Student: What is the target, and where is its site?

Tutor: It is a metal-binding protein from Methanomicrobiaceae. The site is mostly helical, with hydrophobic side chains bordered by charged ones. All structures and outcomes here are computed, so a verdict reflects a predicted interface and no measured affinity.

Student: Here is the target: MKNELVIEWKHVGRDIENTCERCGVTGRAVMDVVEQIHPILEEEGIAVRFVETVLENEAIADSNSILFNGVPLENLIEGMEVTSTPCASCSCITGQDNVECRAIEYNGERYESIPPELIARAALKALGLE

And the starting minibinder: QNFFNLNVPSLWGLDPRSPEYRRKREEFRAIMFAALDELEREGASESPLQEVYLYARILLPGDEEELKREIRRHYERVKRRLRRRR

Folding the sequences together gives this model.
């Protein structure tokens, strides 16, 4: 088991309060999960770090990505696929028409914002990687 | 040893007083107990046992303290039994 967990959230916009709607919801979920798991993992001798990476608008296809020790969430949970869906909120922020934003498909469900349980599951998977 | 894709139900975002929460809670408990019991039956080392217990602590909502204690007790019981088998 690893002794450090680095969770990186990548997004367009200046910060969690000045980003697209689905990114803002995801960023809050990541912070909530980090806050909950930090003391648990510290008890096990595992350091937890949260890194926020601001992307330029040209990299919007990568917005709302979450990486765990450098591994994307979708590579940690079997059967998860990345897709894209129309994103009016990002169209407003970027000033571009017909912007599509990252979404995840998993178990027949589509997630435009990543729920905290999936973030917690990915964190566990990342800790088990050798 | 990388273990395991425990297919536990999610309790996050559910009302703890709801029948749905109660059903999923019992399912979560049963899956965790079965995983610990399987590790005991296999004579597993302590590392996989510790990982299963970590899953329970990470995947349960922060306010679910009672189930965390139940799983901790079973984890400790299995750990003691495995140590006696050397």
């Amino acid at each position: 088991m690893k002794n450090e967990l680095v969770i990186e959230w990548k997004h367009v916009g200046r910060d969690i309060e000045n980003t697209c709607e689905r990114c803002g919801v995801t960023g809050r979920a990541v912070m909530d999960v980090v806050e909950q798991i930090h003391p648990i993992l510290e008890e096990e001798g595992i350091a937890v770090r949260f890194v926020e990476t601001v992307l330029e608008n040209e990299a919007i296809a990568d917005s709302n990505s979450i990486l765990f020790n450098g591994v994307p969430l979708e590579n940690l949970i079997e059967g998860m696929e990345v897709t894209s869906t129309p994103c009016a909120s990002c169209s407003c922020i970027t000033g571009q028409d017909n912007v599509e934003c990252r979404a995840i498909e998993y178990n027949g469900e589509r997630y435009e914002s990543i729920p905290p349980e999936l973030i917690a599951r990915a964190a566990l998977k990342a800790l088990g990687l050798e | 040893q990388n273990f395991f894709n425990l297919n536990v139900p999610s309790l996050w975002g559910l009302d703890p007083r709801s029948p749905e929460y109660r059903r999923k809670r019992e399912e979560f408990r049963a899956i965790m107990f079965a995983a610990l019991d399987e590790l005991e039956r296999e004579g597993a080392s302590e590392s996989p046992l510790q990982e299963v217990y970590l899953y329970a602590r990470i995947l349960l909502p922060g306010d679910e303290e009672e189930l965390k204690r139940e799983i901790r007790r079973h984890y400790e019981r299995v750990k003691r039994r495995l140590r006696r088998r050397r």

Swaps are always in the binder, and each candidate is compared with the reference, the best design so far. First comes S10A+L59Q. Ser10 touches target Glu117, while Leu59 lies against target Ala120, Arg121 and Leu124.

Tutor: It is predicted to bind more weakly, with no reliable placement. Polar glutamine may suit that largely nonpolar patch poorly, though Ser10 changes too.

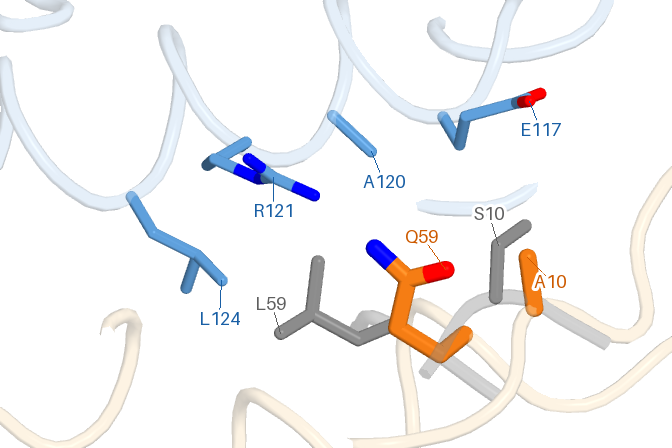
S10A+L59Q near target Glu117, Ala120, Arg121 and Leu124, with old side chains gray, new ones orange and target residues blue. Dashes in these pictures mark polar contacts in a single prediction; the text follows the consensus of the predictions, so the two can differ.

Student: What about F4L+I58F+L60F? Phe4 grazes target Lys125, Ile58 nestles among target Ile37, Ile40, Leu41 and Leu124, and Leu60's backbone hydrogen-bonds to target Gln36.

Tutor: This is computed to be very unfavorable, and its docking is uncertain. A ring at 58 might crowd that hydrophobic patch.

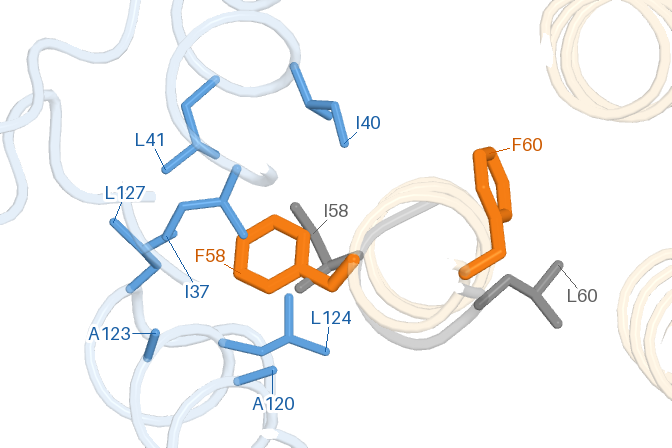
I58F and L60F with target Ile37, Ile40, Leu41 and Leu124.

Student: In N2G+L54F+Y55F, Asn2 has no lasting contact, Leu54 meets target Met1, Leu41 and Leu124, and Tyr55 meets that same leucine.

Tutor: The set is predicted to be neutral. Phe54 adds target Ile40, Glu44 and Leu127 to no net benefit. Phe55 keeps target Leu124, suggesting the hydroxyl is dispensable.

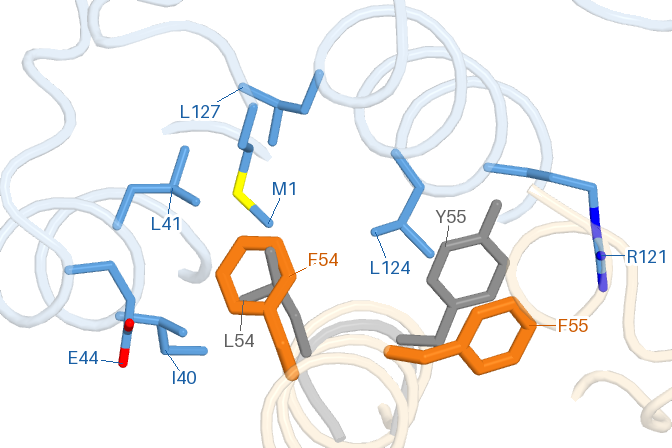
L54F and Y55F with target Met1, Leu41 and Leu124.

Student: And Q50R+E51A? Gln50 has no regular partner, and Glu51 brushes target Met1.

Tutor: Predicted binding stays about level. Arg50 forms a salt bridge with target Glu44 and Ala51 grazes target Leu129, but Ile58 loses target Ile40, perhaps offsetting any gain.

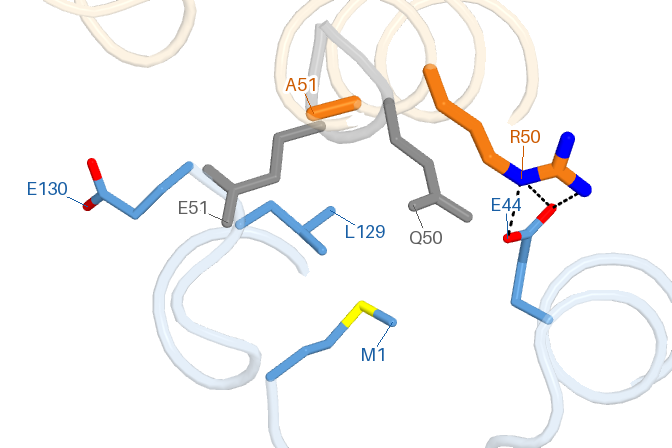
Q50R+E51A with target Met1, Glu44 and Leu129.

Student: Q1I+F4I+I58L changes the unengaged Gln1, the peripheral Phe4, and Ile58 on the target's hydrophobic patch.

Tutor: It is predicted to diminish binding, and no dependable pose emerges. Leucine branches differently from isoleucine, so shape may matter at 58, although that swap isn't isolated.

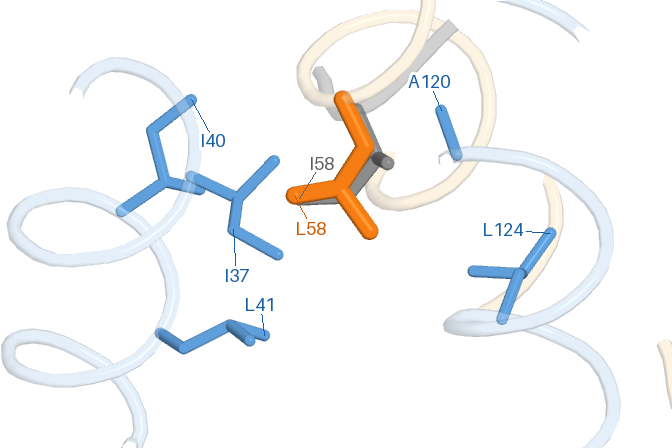
I58L with target Ile37, Ile40, Leu41 and Leu124.

Student: How does F4P+L60R fare? Phe4 skims target Lys125, and Leu60's backbone bonds to target Gln36.

Tutor: The pair is predicted to be severely damaging, leaving the placement unclear. Either swap could disturb its own loop.

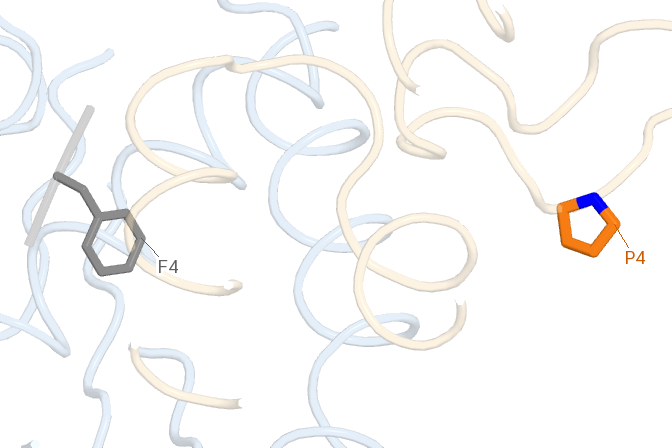
F4P overlaid on the reference pose, with no target residue near enough to draw.

Student: Next is E51L+Y55I+L59W. Glu51 brushes target Met1, Tyr55 and Leu59 share target Leu124, and Leu59 also meets target Ala120 and Arg121.

Tutor: These are predicted to be tolerated, without gain. Leu51 rests on target Met1, Ile55 keeps its partner, and Trp59 adds target Glu117. Two backbone hydrogen bonds to target Gln36 vanish, possibly cancelling the extra packing.

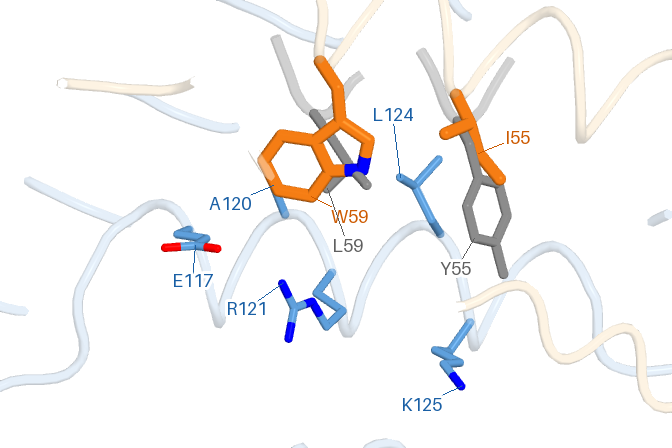
Y55I and L59W with target Glu117, Ala120, Arg121 and Leu124.

Student: Then N5K+E51V+L60K? Asn5 grazes target Glu78 and Lys125, Glu51 grazes target Met1, and Leu60 bonds to target Gln36.

Tutor: It is predicted to bind far more weakly, with no trustworthy pose. Every candidate replacing Leu60 has fared similarly, so its side chain may support the loop that presents that backbone bond.

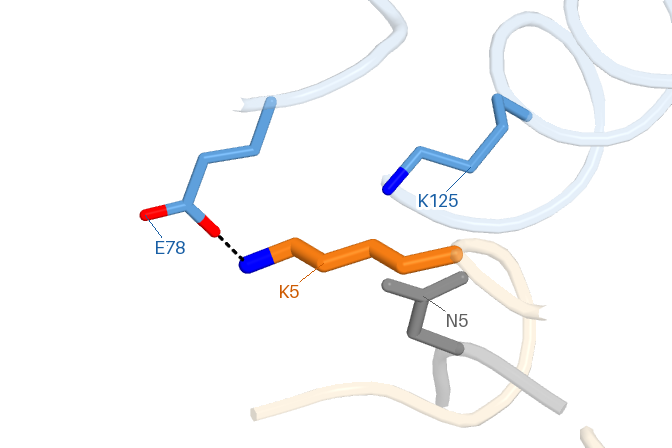
N5K with target Glu78 and Lys125.

Student: Consider N2E+R57Q+P61L. Asn2 is unengaged, Arg57 touches target Ile40 and forms salt bridges with target Glu43 and Glu44, and Pro61 skims target Gln36.

Tutor: This is predicted to boost binding greatly and becomes the reference. The binder shifts: Gln57 keeps only target Ile40, Leu61 meets target Val33, Gln36 and Ala120, and Gln50 gains target Met1 and Glu44. Glu2 stays unengaged. Giving up the salt bridges may allow a better fit overall.

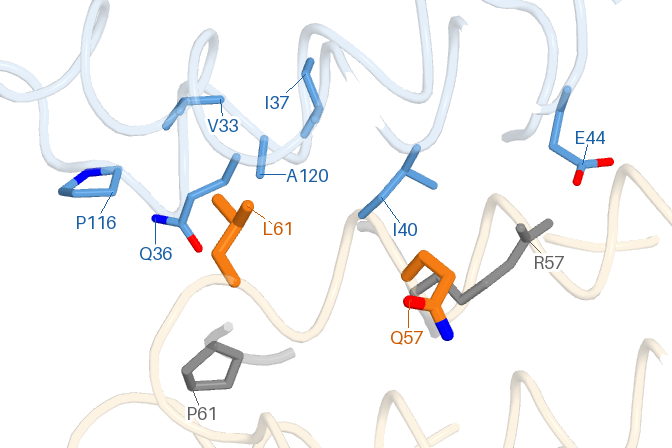
R57Q and P61L with target Val33, Gln36, Ile40 and Ala120.

Student: What of Y55V+R72H+E76S? Tyr55 contacts target Leu124, Arg72 pairs with target Glu43, and Glu76 sits near the like-charged target Glu44.

Tutor: The predicted effect is neutral. Val55 touches target Leu124 and Leu129, while His72 and Ser76 disengage. Losing an attraction and a repulsion may balance out.

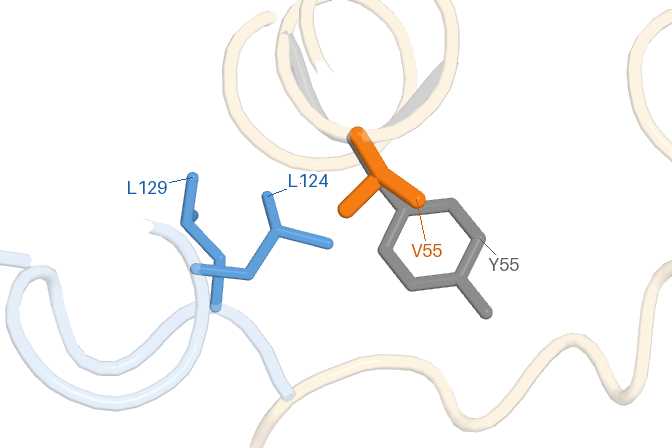
Y55V with target Leu124 and Leu129.

Student: In Y55K+L59M, both old residues lean on target Leu124.

Tutor: The pair is predicted to be beneficial and is carried forward. Lys55 hydrogen-bonds to target Leu129's backbone, Met59 only grazes target Leu124, and Trp12 gains target Ala120 and Arg121. Flexible side chains may let the binder settle closer.

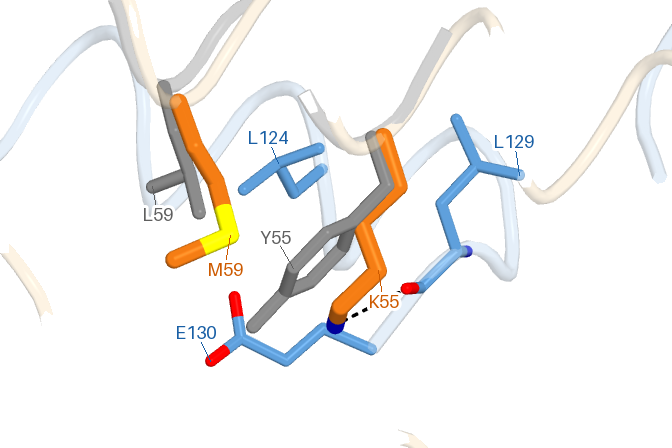
Y55K+L59M with target Leu124, Leu129 and Glu130.

Student: Now Q50R+Q57R+L61P. Gln50 touches target Met1 and hydrogen-bonds to target Glu44, Gln57 meets target Ile40, and Leu61 covers target Val33, Gln36 and Ile37.

Tutor: It is predicted to be strongly deleterious. Arg50 and Arg57 pair with target Glu44 and Glu43 respectively, and Pro61's backbone bonds to target Arg121. But the pose moves and Trp12 loses target Glu117, Ala120 and Arg121, which probably costs more.

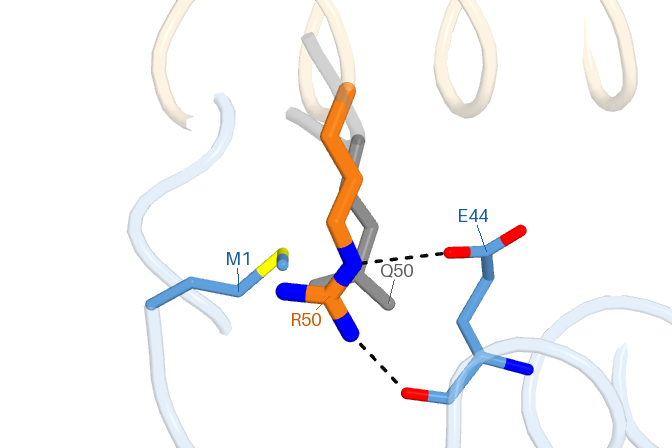
Q50R with target Met1 and Glu44.

Student: And L54Y+K55M+L61H? Leu54 contacts target Met1, Leu41 and Glu44, Lys55 bonds to target Leu129, and Leu61 covers target Val33, Gln36 and Ile37.

Tutor: Much weaker binding is predicted. Tyr54 adds target Ile40, Met55 trades the hydrogen bond for target Leu124, and His61 hardly reaches target Gln36. The binder shifts, taking Trp12 off target Ala120 and Arg121 and Gln50 off target Met1, a plausible cause.

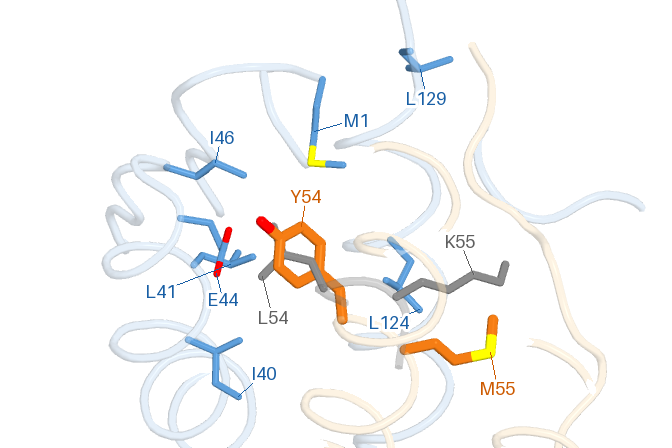
L54Y and K55M with target Met1, Ile40, Leu41, Leu124 and Leu129.

Student: E2N+Q57R+L61P restores three starting residues. Glu2 is unengaged, Gln57 meets target Ile40, and Leu61 has those same three partners.

Tutor: It is computed to be highly unfavorable. Arg57 regains both salt bridges and Pro61 skims target Gln36, while Trp12 and Gln50 lose the same contacts again. Arginine may hold the binder in a poorer position.

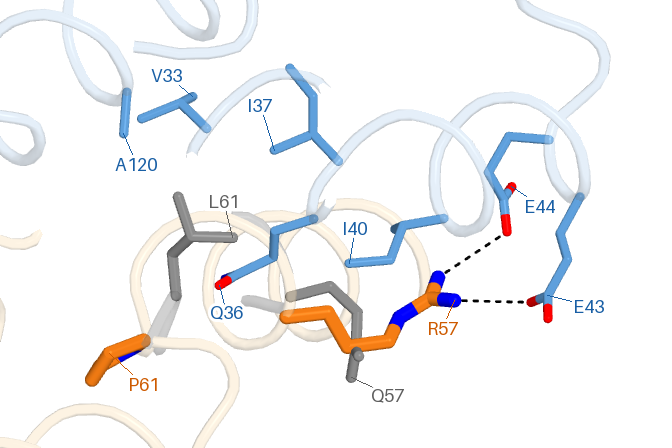
Q57R and L61P with target Val33, Gln36, Ile40, Glu43 and Glu44.

Student: What about L6E+E26A+L61P? Leu6 and Glu26 have no steady partners, while Leu61 covers target Val33, Gln36 and Ile37.

Tutor: This is predicted to be advantageous and becomes the reference. None of the new residues holds a contact, but Ser10 hydrogen-bonds to target Glu117, Trp12 swaps target Arg121 for Pro116, and Lys55 meets target Leu124. The cause is unclear. Still, Leu61 seems dispensable, which points toward Arg57 in the two earlier losses that restored it.

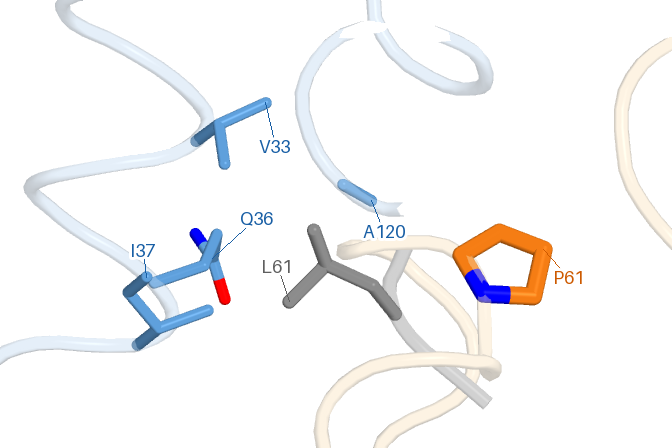
L61P with target Val33, Gln36, Ile37 and Ala120.

Student: In F4M+S10Q, Phe4 is unengaged and Ser10 has that bond to target Glu117.

Tutor: The candidate is predicted to bind more weakly. Met4 stays unengaged, and Gln10 merely brushes target Glu117 and Arg121. Serine's short hydroxyl-bearing side chain probably suits the bond better.

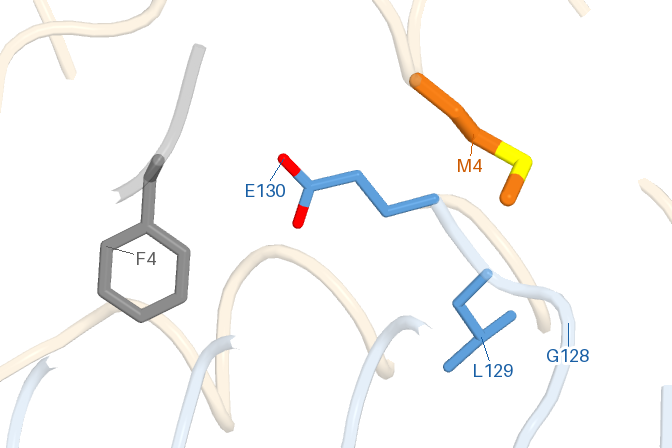
F4M near target Gly128, Leu129 and Glu130, with the old binder overlaid on the new pose.

Student: And E51F+K55Y+R72S? Glu51 contacts target Met1 and Leu129, Lys55 meets target Leu124, and Arg72 pairs with target Glu43.

Tutor: It is predicted to diminish binding sharply. Both rings lie on target Leu124, Ser72 disengages, and the pose shifts, parting Trp12 from target Ala120. Two neighboring rings may be too bulky, though the lost salt bridge could contribute.

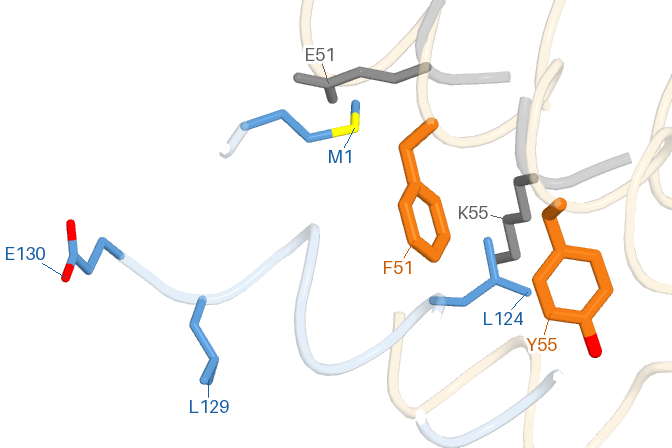
E51F and K55Y with target Met1, Leu124, Leu129 and Glu130.

Student: Which design is best overall?

Tutor: The one carrying N2E+L6E+E26A+Y55K+R57Q+L59M, with Pro61 restored. It is predicted to bind far more tightly than the start, with a confidently modelled interface: QEFFNENVPSLWGLDPRSPEYRRKRAEFRAIMFAALDELEREGASESPLQEVYLKAQIMLPGDEEELKREIRRHYERVKRRLRRRR

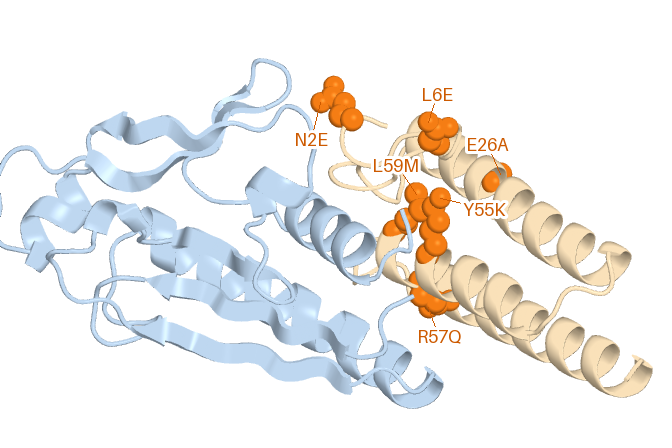
The whole final complex, with the target pale blue, the binder pale orange and side chains differing from the start as orange spheres.

Student: So what does this target want?

Tutor: The predictions favor nonpolar cover from binder Leu54, Ile58 and Met59 across target Met1, Leu41, Ala120 and Leu124, with Trp12 against target Pro116, Glu117 and Ala120. They favor neutral hydrogen bonders at the edges, Ser10 for target Glu117 and Gln50 for target Glu44, along with glutamine at 57 and lysine at 55, though 55 accepts several side chains.

They disfavor replacing Ile58 or Leu60, putting rings at both 51 and 55, and returning arginine to 57 for its salt bridges. Because the swaps come in groups, each of these preferences is an inference.